A tyrosine in a loop, set between a proline and the start of a helix, is the most distinctive residue of this site on the thioredoxin domain-containing protein from Rhodobacterales. The binder is a helical miniprotein of 86 residues. All structures and binding outcomes here are computed predictions, with no measurements behind them.

Target sequence: MHRRKFILSAAALAIAGGAHAAYPAKTFTPAVWRSLRDTDKTVVMNFRATWSLTCQIKADLIADALAENPAYTDLTFLDVDWDTFGPSQMTQRLKVERRSTLLVMKNGDEVARLVNEPYARKVRALLDAALAA

Starting binder, the initial running best: QSSEDALEKLKELFKKFLGKKKYNEKELKSKKFKNKVYKKFSKLFKEFGYSKNQALKIIAFILAQYIKRGKSPDAIDPIFKELFNQ

Predicted starting complex, target first:
Amino acid sequence: MHRRKFILSAAALAIAGGAHAAYPAKTFTPAVWRSLRDTDKTVVMNFRATWSLTCQIKADLIADALAENPAYTDLTFLDVDWDTFGPSQMTQRLKVERRSTLLVMKNGDEVARLVNEPYARKVRALLDAALAA
Amino acid sequence: QSSEDALEKLKELFKKFLGKKKYNEKELKSKKFKNKVYKKFSKLFKEFGYSKNQALKIIAFILAQYIKRGKSPDAIDPIFKELFNQ
């Protein structure tokens, strides 16, 4: 008679934890993107994969930038899962050819992009271009 | 004076440091060794704008790739290209 109340339920929640919560961001779906596209928000799309070091470093660099300059919170961050959407027609039309790409969009136009290059200076320059848009 | 100058310095220092002797794989994978590398190059990593934690991740990647590529000094250039170029 050992119901083994295994309170294991609490342990099972650990897997659902946020995989890349380095900074506040929306998760890309086609519907979320359509809703943002019709606004005047400046959107920073981060084409990222969880297995990619440079994606990880650039997310950390964005988080550092937000901590140092709260003006960057005026930007809308949108995380695009590379394994799911990298092959998509949307990604092809945007000419995003690899994971670890930051793409800044406003009013249907590309403002700036950063392909790989996980440098603090370049990430901040991209965010500054986004703010100035 | 640019970040590109710091990158080139870091690359050359990695070549020299790893080329000084034949480190075994267990040593190269150790936390102690990663911290040793960080301590030696911390000024350059800070010039690049990396925190200690970010630098340790980069070091771990470089060492893992160095092992994977046969611990050859010639591996450092392509490892840095993979990390930092488009």

The tyrosine is target Y119, with N116, E117 and P118 before it and R121 just after. A separate helical stretch of the target presents nonpolar L53, I57 and L61 alongside acidic D60 and D64. All replacements are in the binder.

## Candidate 1: K57L/L83Y

Applied to this binder, K57L/L83Y is predicted to be detrimental to binding. K57, in helix 4, lies against target I57 and forms a salt bridge with D60. Leucine meets target L53 and Q56 instead and cannot pair with the acid, a plausible cost. In helix 5, Y83 only grazes the target, as L83 does.

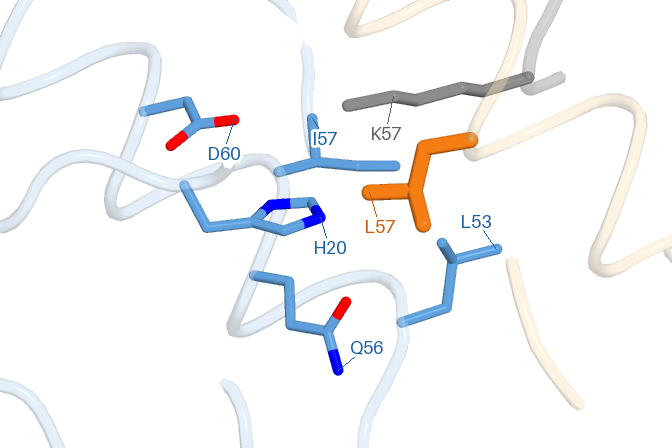
K57L near target L53, Q56, I57 and D60, with the old side chain gray, the new one orange and target residues blue. The close-ups each come from a single predicted structure, whose polar contacts are dashed; a bond that most other predictions lack is treated as absent in the text.

## Candidate 2: Q54N/K57Y

The Q54N/K57Y mutant looks like a step backward in predicted binding. Binder Q54, also in helix 4, rests against target I57 and D60 and hydrogen-bonds to D64. Asparagine has less reach and tyrosine lacks lysine's charge, so both acids may lose their partners, although the variant's placement is too uncertain to tell.

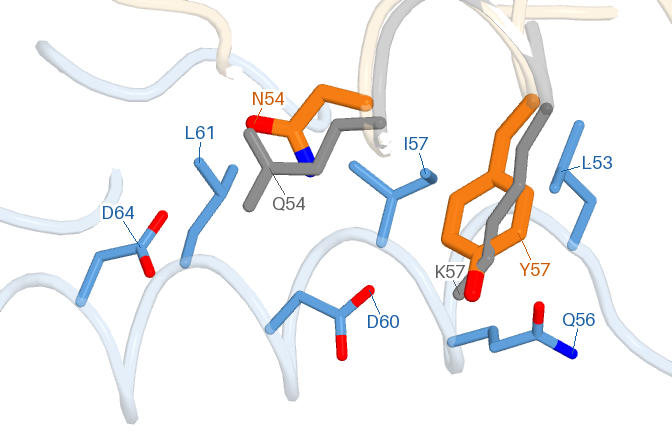
Q54N/K57Y laid onto the earlier design's pose, near target I57, D60 and D64.

## Candidate 3: F48D/K57R

The predicted effect of F48D/K57R is that binding gets much weaker. Aspartate puts a charge where F48, in helix 3, lies against target Y119. Arginine keeps the charge that pairs with target D60 but changes its shape. No reliable pose emerges to show which matters.

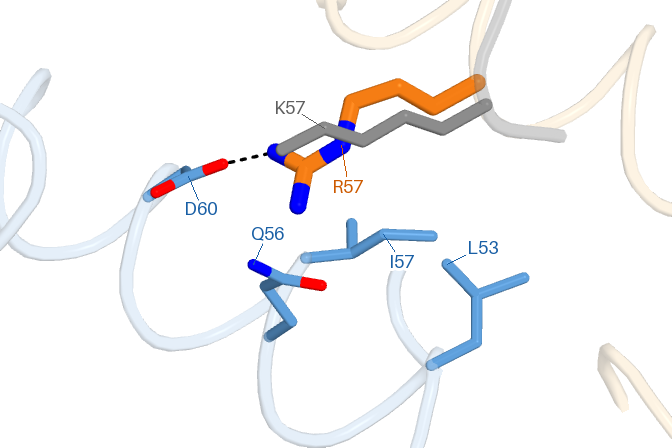
K57R near target L53, Q56, I57 and D60.

## Candidate 4: S3D/F48I

With S3D/F48I, binding is expected to increase greatly relative to the running best. In helix 1, serine's hydrogen bond to target R121 gives way to an aspartate salt bridge, while binder E4 loses its own bridge to that arginine. D3 also contacts target Y119, which I48 touches more lightly than phenylalanine does, and the backbone of binder E47 gains a hydrogen bond to R121. A better fit around the arginine may explain the gain. Both replacements are carried forward.

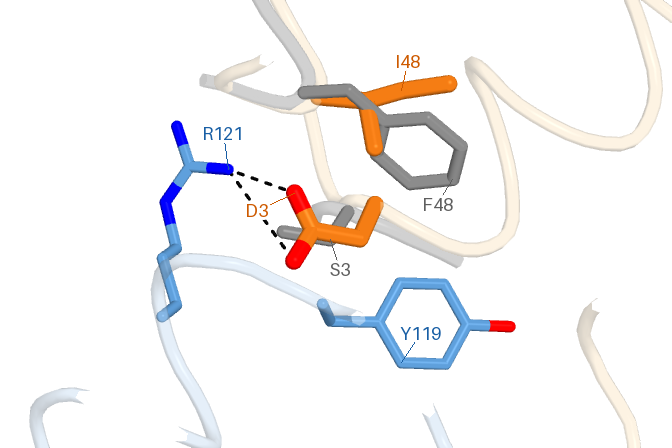
S3D and F48I beside target Y119 and R121.

## Candidate 5: Y50H/K57T

In this binder, Y50H/K57T is predicted to reduce binding sharply. Y50, in a binder loop, hydrogen-bonds to the backbone of target P118. Histidine may be too short to do so, and threonine cannot form a salt bridge with target D60. The pose is unreliable, leaving the new contacts unknown.

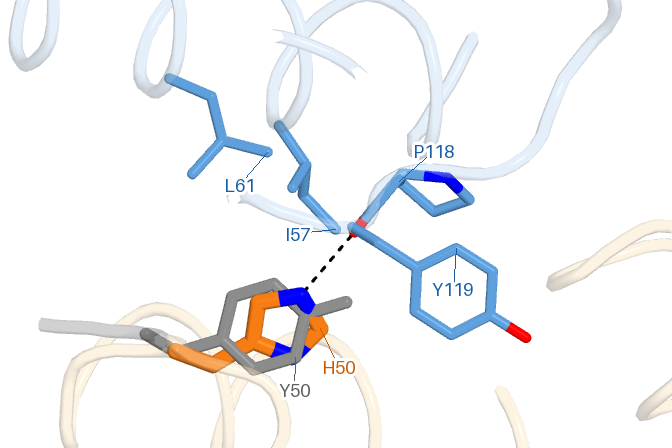
Y50H near target I57, L61, P118 and Y119.

## Candidate 6: F84Y/Q86L

The F84Y/Q86L variant's predicted binding underperforms the running best. In helix 5, tyrosine keeps phenylalanine's contact with target P118 and Y119 but loses its backbone hydrogen bond to Y119. The terminal leucine gives up glutamine's faint contacts, and binder E47 loses its bond to target R121. These losses seem to outweigh a new salt bridge from binder E82 to target R98.

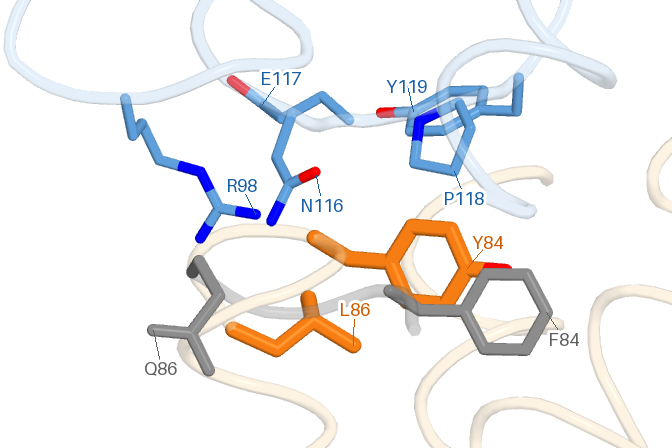
F84Y and Q86L near target R98, N116, P118 and Y119.

## Candidate 7: Y50F/E82K

Y50F/E82K is predicted to be highly detrimental to binding. F50 lies against target I57 and P118 but has no hydroxyl for the backbone hydrogen bond, and binder Q54 loses its hold on target I57, D60 and D64. Position 82 only brushes target N116 with either charge. The hydroxyl may help seat helix 4, though the charge reversal could also contribute.

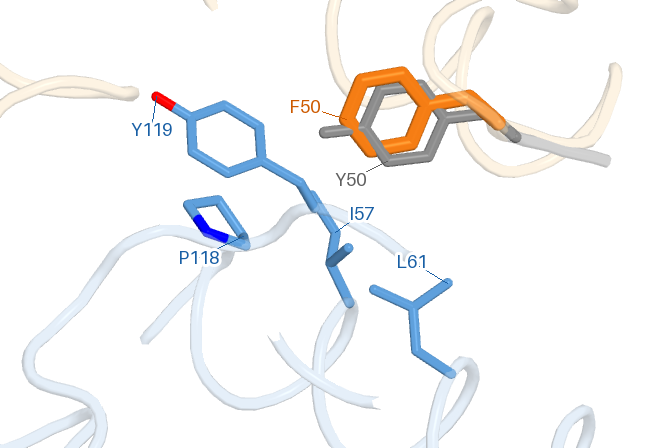
Y50F near target I57, L61, P118 and Y119.

## Candidate 8: D3S/P73A

The D3S/P73A mutant looks like a large step backward in predicted binding. Serine loses the salt bridge to target R121 and the contact with Y119. Binder E4 regains its bridge to R121, while E47 loses its bond there. Position 73 has no lasting target contact either way, which points to the lost aspartate, although removing a proline could affect helix 5.

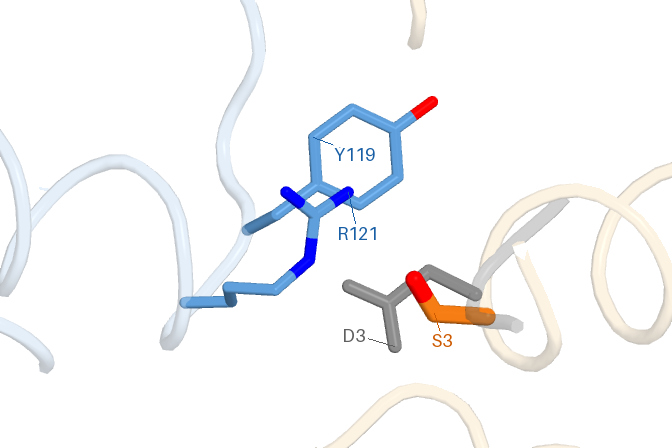
D3S beside target Y119 and R121.

## Candidate 9: L7I/Y50M

The expected effect of L7I/Y50M is that binding gets weaker. In helix 1, isoleucine preserves leucine's contact with target Y119. Methionine only skims target P118, without tyrosine's hydrogen bond, and binder Q54 and K57 lose contact with target I57. Again, replacing Y50 coincides with a looser helix 4.

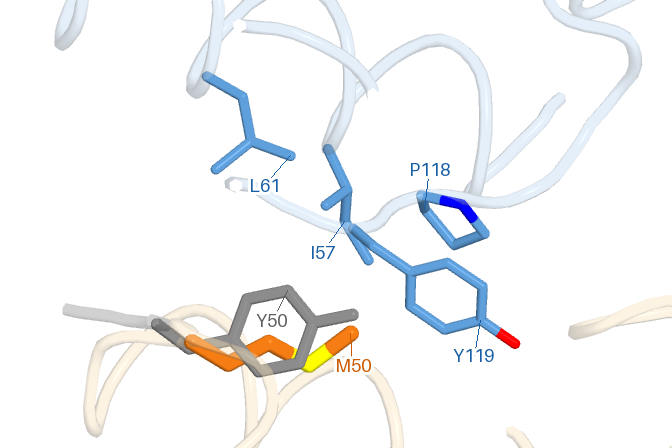
Y50M near target I57, L61, P118 and Y119.

## Candidate 10: I48L/Y50F

With I48L/Y50F, binding is expected to fall far below the running best. Leucine, like isoleucine, touches target Y119 only lightly. F50 again trades the hydrogen bond for nonpolar contact with target I57 and P118, while binder Q54 and K57 slip off I57. Poor predictions with two different accompanying replacements suggest that the ring alone is insufficient.

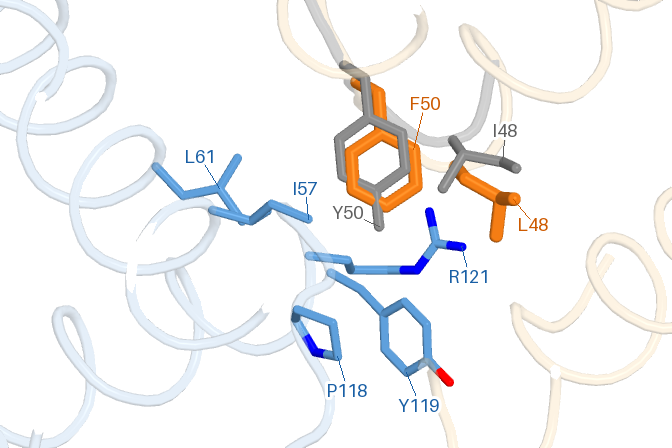
I48L and Y50F near target I57, P118, Y119 and R121.

## Candidate 11: Q54H/K57N

In this binder, Q54H/K57N is predicted to reduce binding greatly. Histidine hydrogen-bonds to target D60 rather than D64, while the short, neutral asparagine loses the D60 salt bridge and merely grazes L53. Neither retains the contact with target I57. The original side chains probably fit because they lay carbon chains over the isoleucine while their tips reach the acids.

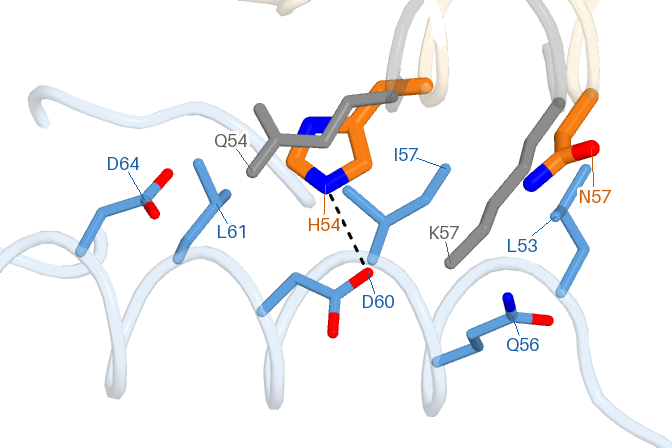
Q54H/K57N near target L53, I57, D60 and D64.

## Candidate 12: E47D/F84M

The E47D/F84M variant's predicted binding roughly parallels the running best. Position 47 bonds to target R121 through its backbone, which the shorter acid preserves. Methionine covers target P118 and Y119 as phenylalanine does, with its backbone bond going to N116 instead of Y119. A flexible nonpolar chain appears adequate here, but neither replacement is kept.

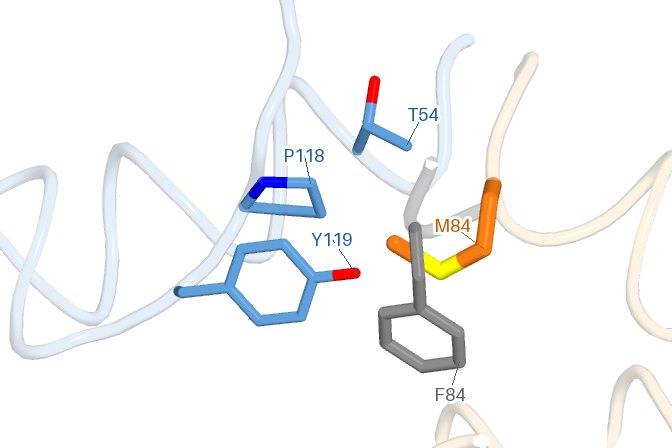
F84M near target T54, P118 and Y119.

## Candidate 13: Y50I/N85M

Y50I/N85M is predicted to be strongly detrimental to binding. Isoleucine at 50 makes no lasting target contact, binder Q54 loses its bond to target D64, and binder K57 leaves target I57. In the binder's tail, M85 exchanges a faint touch on target Y119 for a backbone hydrogen bond to N116, apparently too little to compensate.

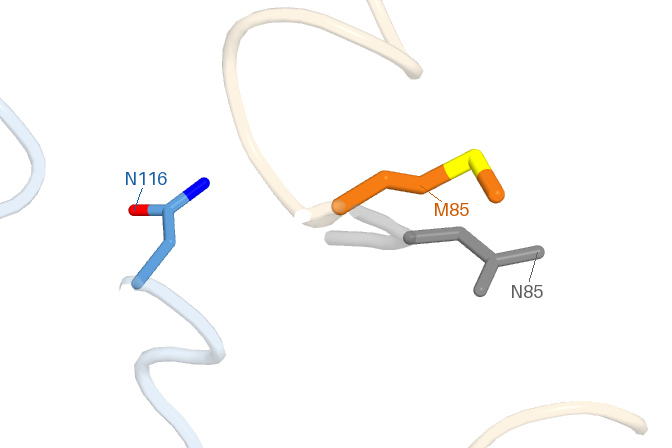
N85M beside target N116.

## Candidate 14: Y50I/I58V

The Y50I/I58V mutant looks like a major step backward in predicted binding. I50 cannot supply the hydrogen bond to target P118, and the smaller V58 in helix 4 only brushes target I57. Binder Q54 again loses target D64. New backbone bonds to target A120 and N116 do not seem to offset these losses.

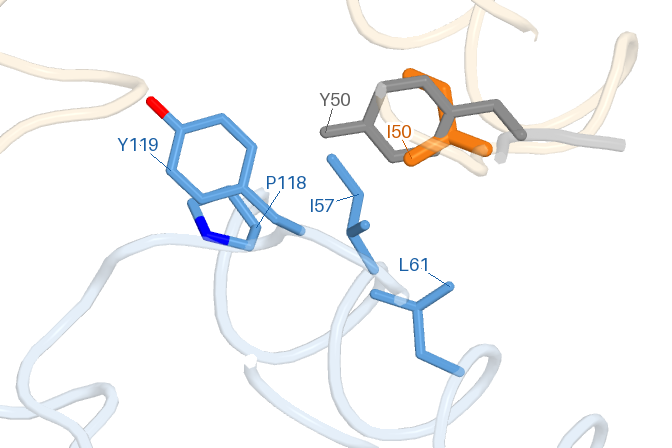
Y50I near target I57, L61, P118 and Y119.

## Candidate 15: D3Y/E82D

The modelled effect of D3Y/E82D is that binding gets much weaker. Tyrosine still contacts target Y119 and R121, but a neutral hydrogen bond replaces the salt bridge, and binder E47 loses its bond to R121. D82 gives up only a faint contact with target N116. The result suggests that bulk cannot substitute for charge at position 3.

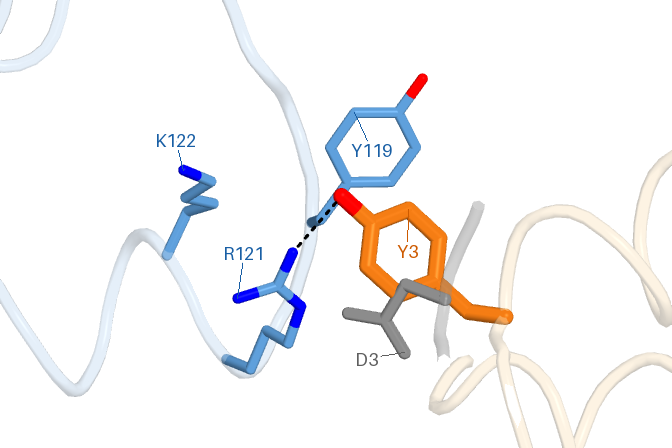
D3Y near target Y119, R121 and K122.

## Candidate 16: F61H/N85G

With F61H/N85G, binding is expected to increase relative to the running best. In helix 4, histidine keeps a ring against target L53. G85 and binder E82 gain backbone hydrogen bonds to target N116, and binder L83 gains one to T54, although K57 leaves target I57. Glycine may let the tail settle more closely, but its share cannot be separated from histidine's. Both replacements are carried forward.

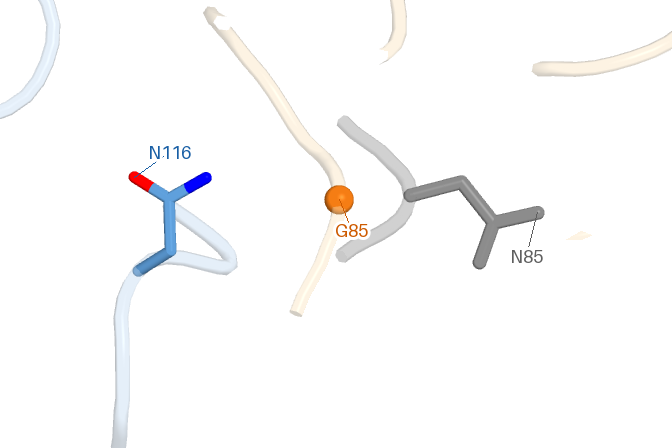
N85G beside target N116.

## Candidate 17: D3W/I48Q

In this binder, D3W/I48Q is predicted to reduce binding. Tryptophan spreads across target Y119, R121 and K122 but forms no salt bridge, and binder E4 loses the bridge it now makes to K122. Polar glutamine only grazes Y119, where I48 now sits firmly. Lost charge pairing and looser packing are both plausible causes.

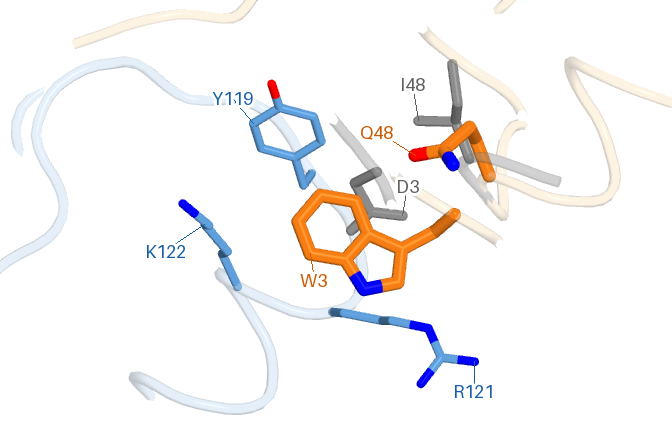
D3W and I48Q near target Y119, R121 and K122.

## Candidate 18: E4I/L83F

The E4I/L83F variant's predicted binding is about level with the running best. Isoleucine removes both the salt bridge to target K122 and a potentially repulsive approach to E117. F83 extends leucine's contact with target L53 to T54 and P118, but binder F84 loses P118 and I48 loses Y119. The gains and losses may cancel, and neither replacement is kept.

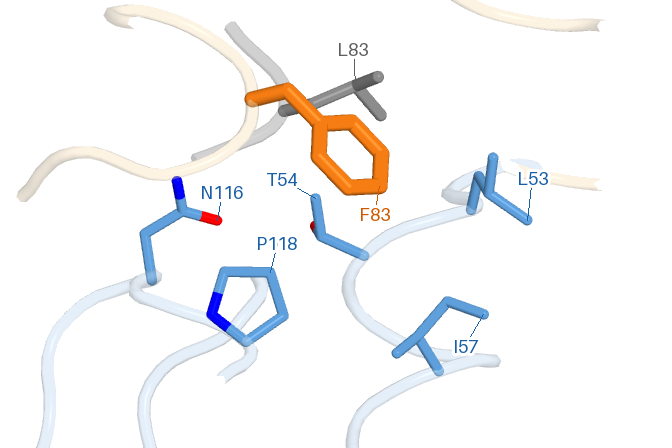
L83F among target L53, T54, I57, N116 and P118.

## Candidate 19: L7A/G85A

L7A/G85A is predicted to be beneficial for binding. A7 still contacts target Y119, and A85 keeps the backbone bond to N116. Binder Y50 gains contact with target L61, K57 returns to target I57, and L83 moves its backbone bond from target T54 to N116. The binder may be seated better, though the contacts at the replaced positions do not explain why. Both replacements are carried forward.

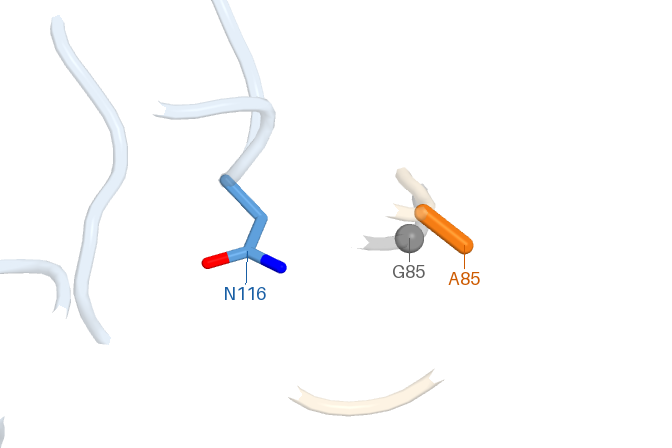
G85A beside target N116.

## What the predictions favor

Candidate 19 is the best design overall and differs from the start by S3D/L7A/F48I/F61H/N85A. Its predicted binding is far better than the starting binder's, and its interface is modelled with confidence.

Final binder: QSDEDAAEKLKELFKKFLGKKKYNEKELKSKKFKNKVYKKFSKLFKEIGYSKNQALKIIAHILAQYIKRGKSPDAIDPIFKELFAQ

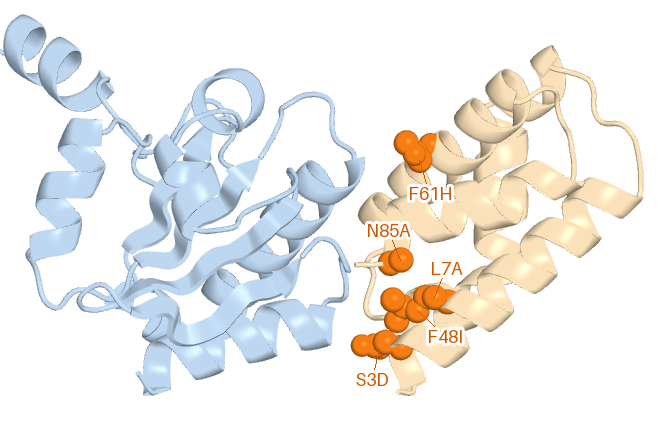
The final complex, with the target pale blue, the binder pale orange and side chains that differ from the start as orange spheres.

Because replacements come in pairs, preferences at single positions remain inferences. The predictions favor aspartate at binder position 3, facing target R121, and tyrosine at 50, with its hydroxyl available to the P118 backbone. They also favor binder Q54 and K57, long side chains that cover target I57 and reach D64 and D60, with nonpolar I58 alongside.

Around target Y119, the favored side chains are nonpolar: alanine suffices at binder position 7, isoleucine suits 48, and phenylalanine or perhaps methionine suits 84. Histidine at 61 and leucine at 83 cover target L53. The binder's C-terminal end engages target N116 through its backbone, with a small residue at 85.

The changes to avoid are those that recur in weaker predictions: neutral residues at binder position 3, polar ones at 48, and replacements of Y50, Q54 or K57, even seemingly conservative ones.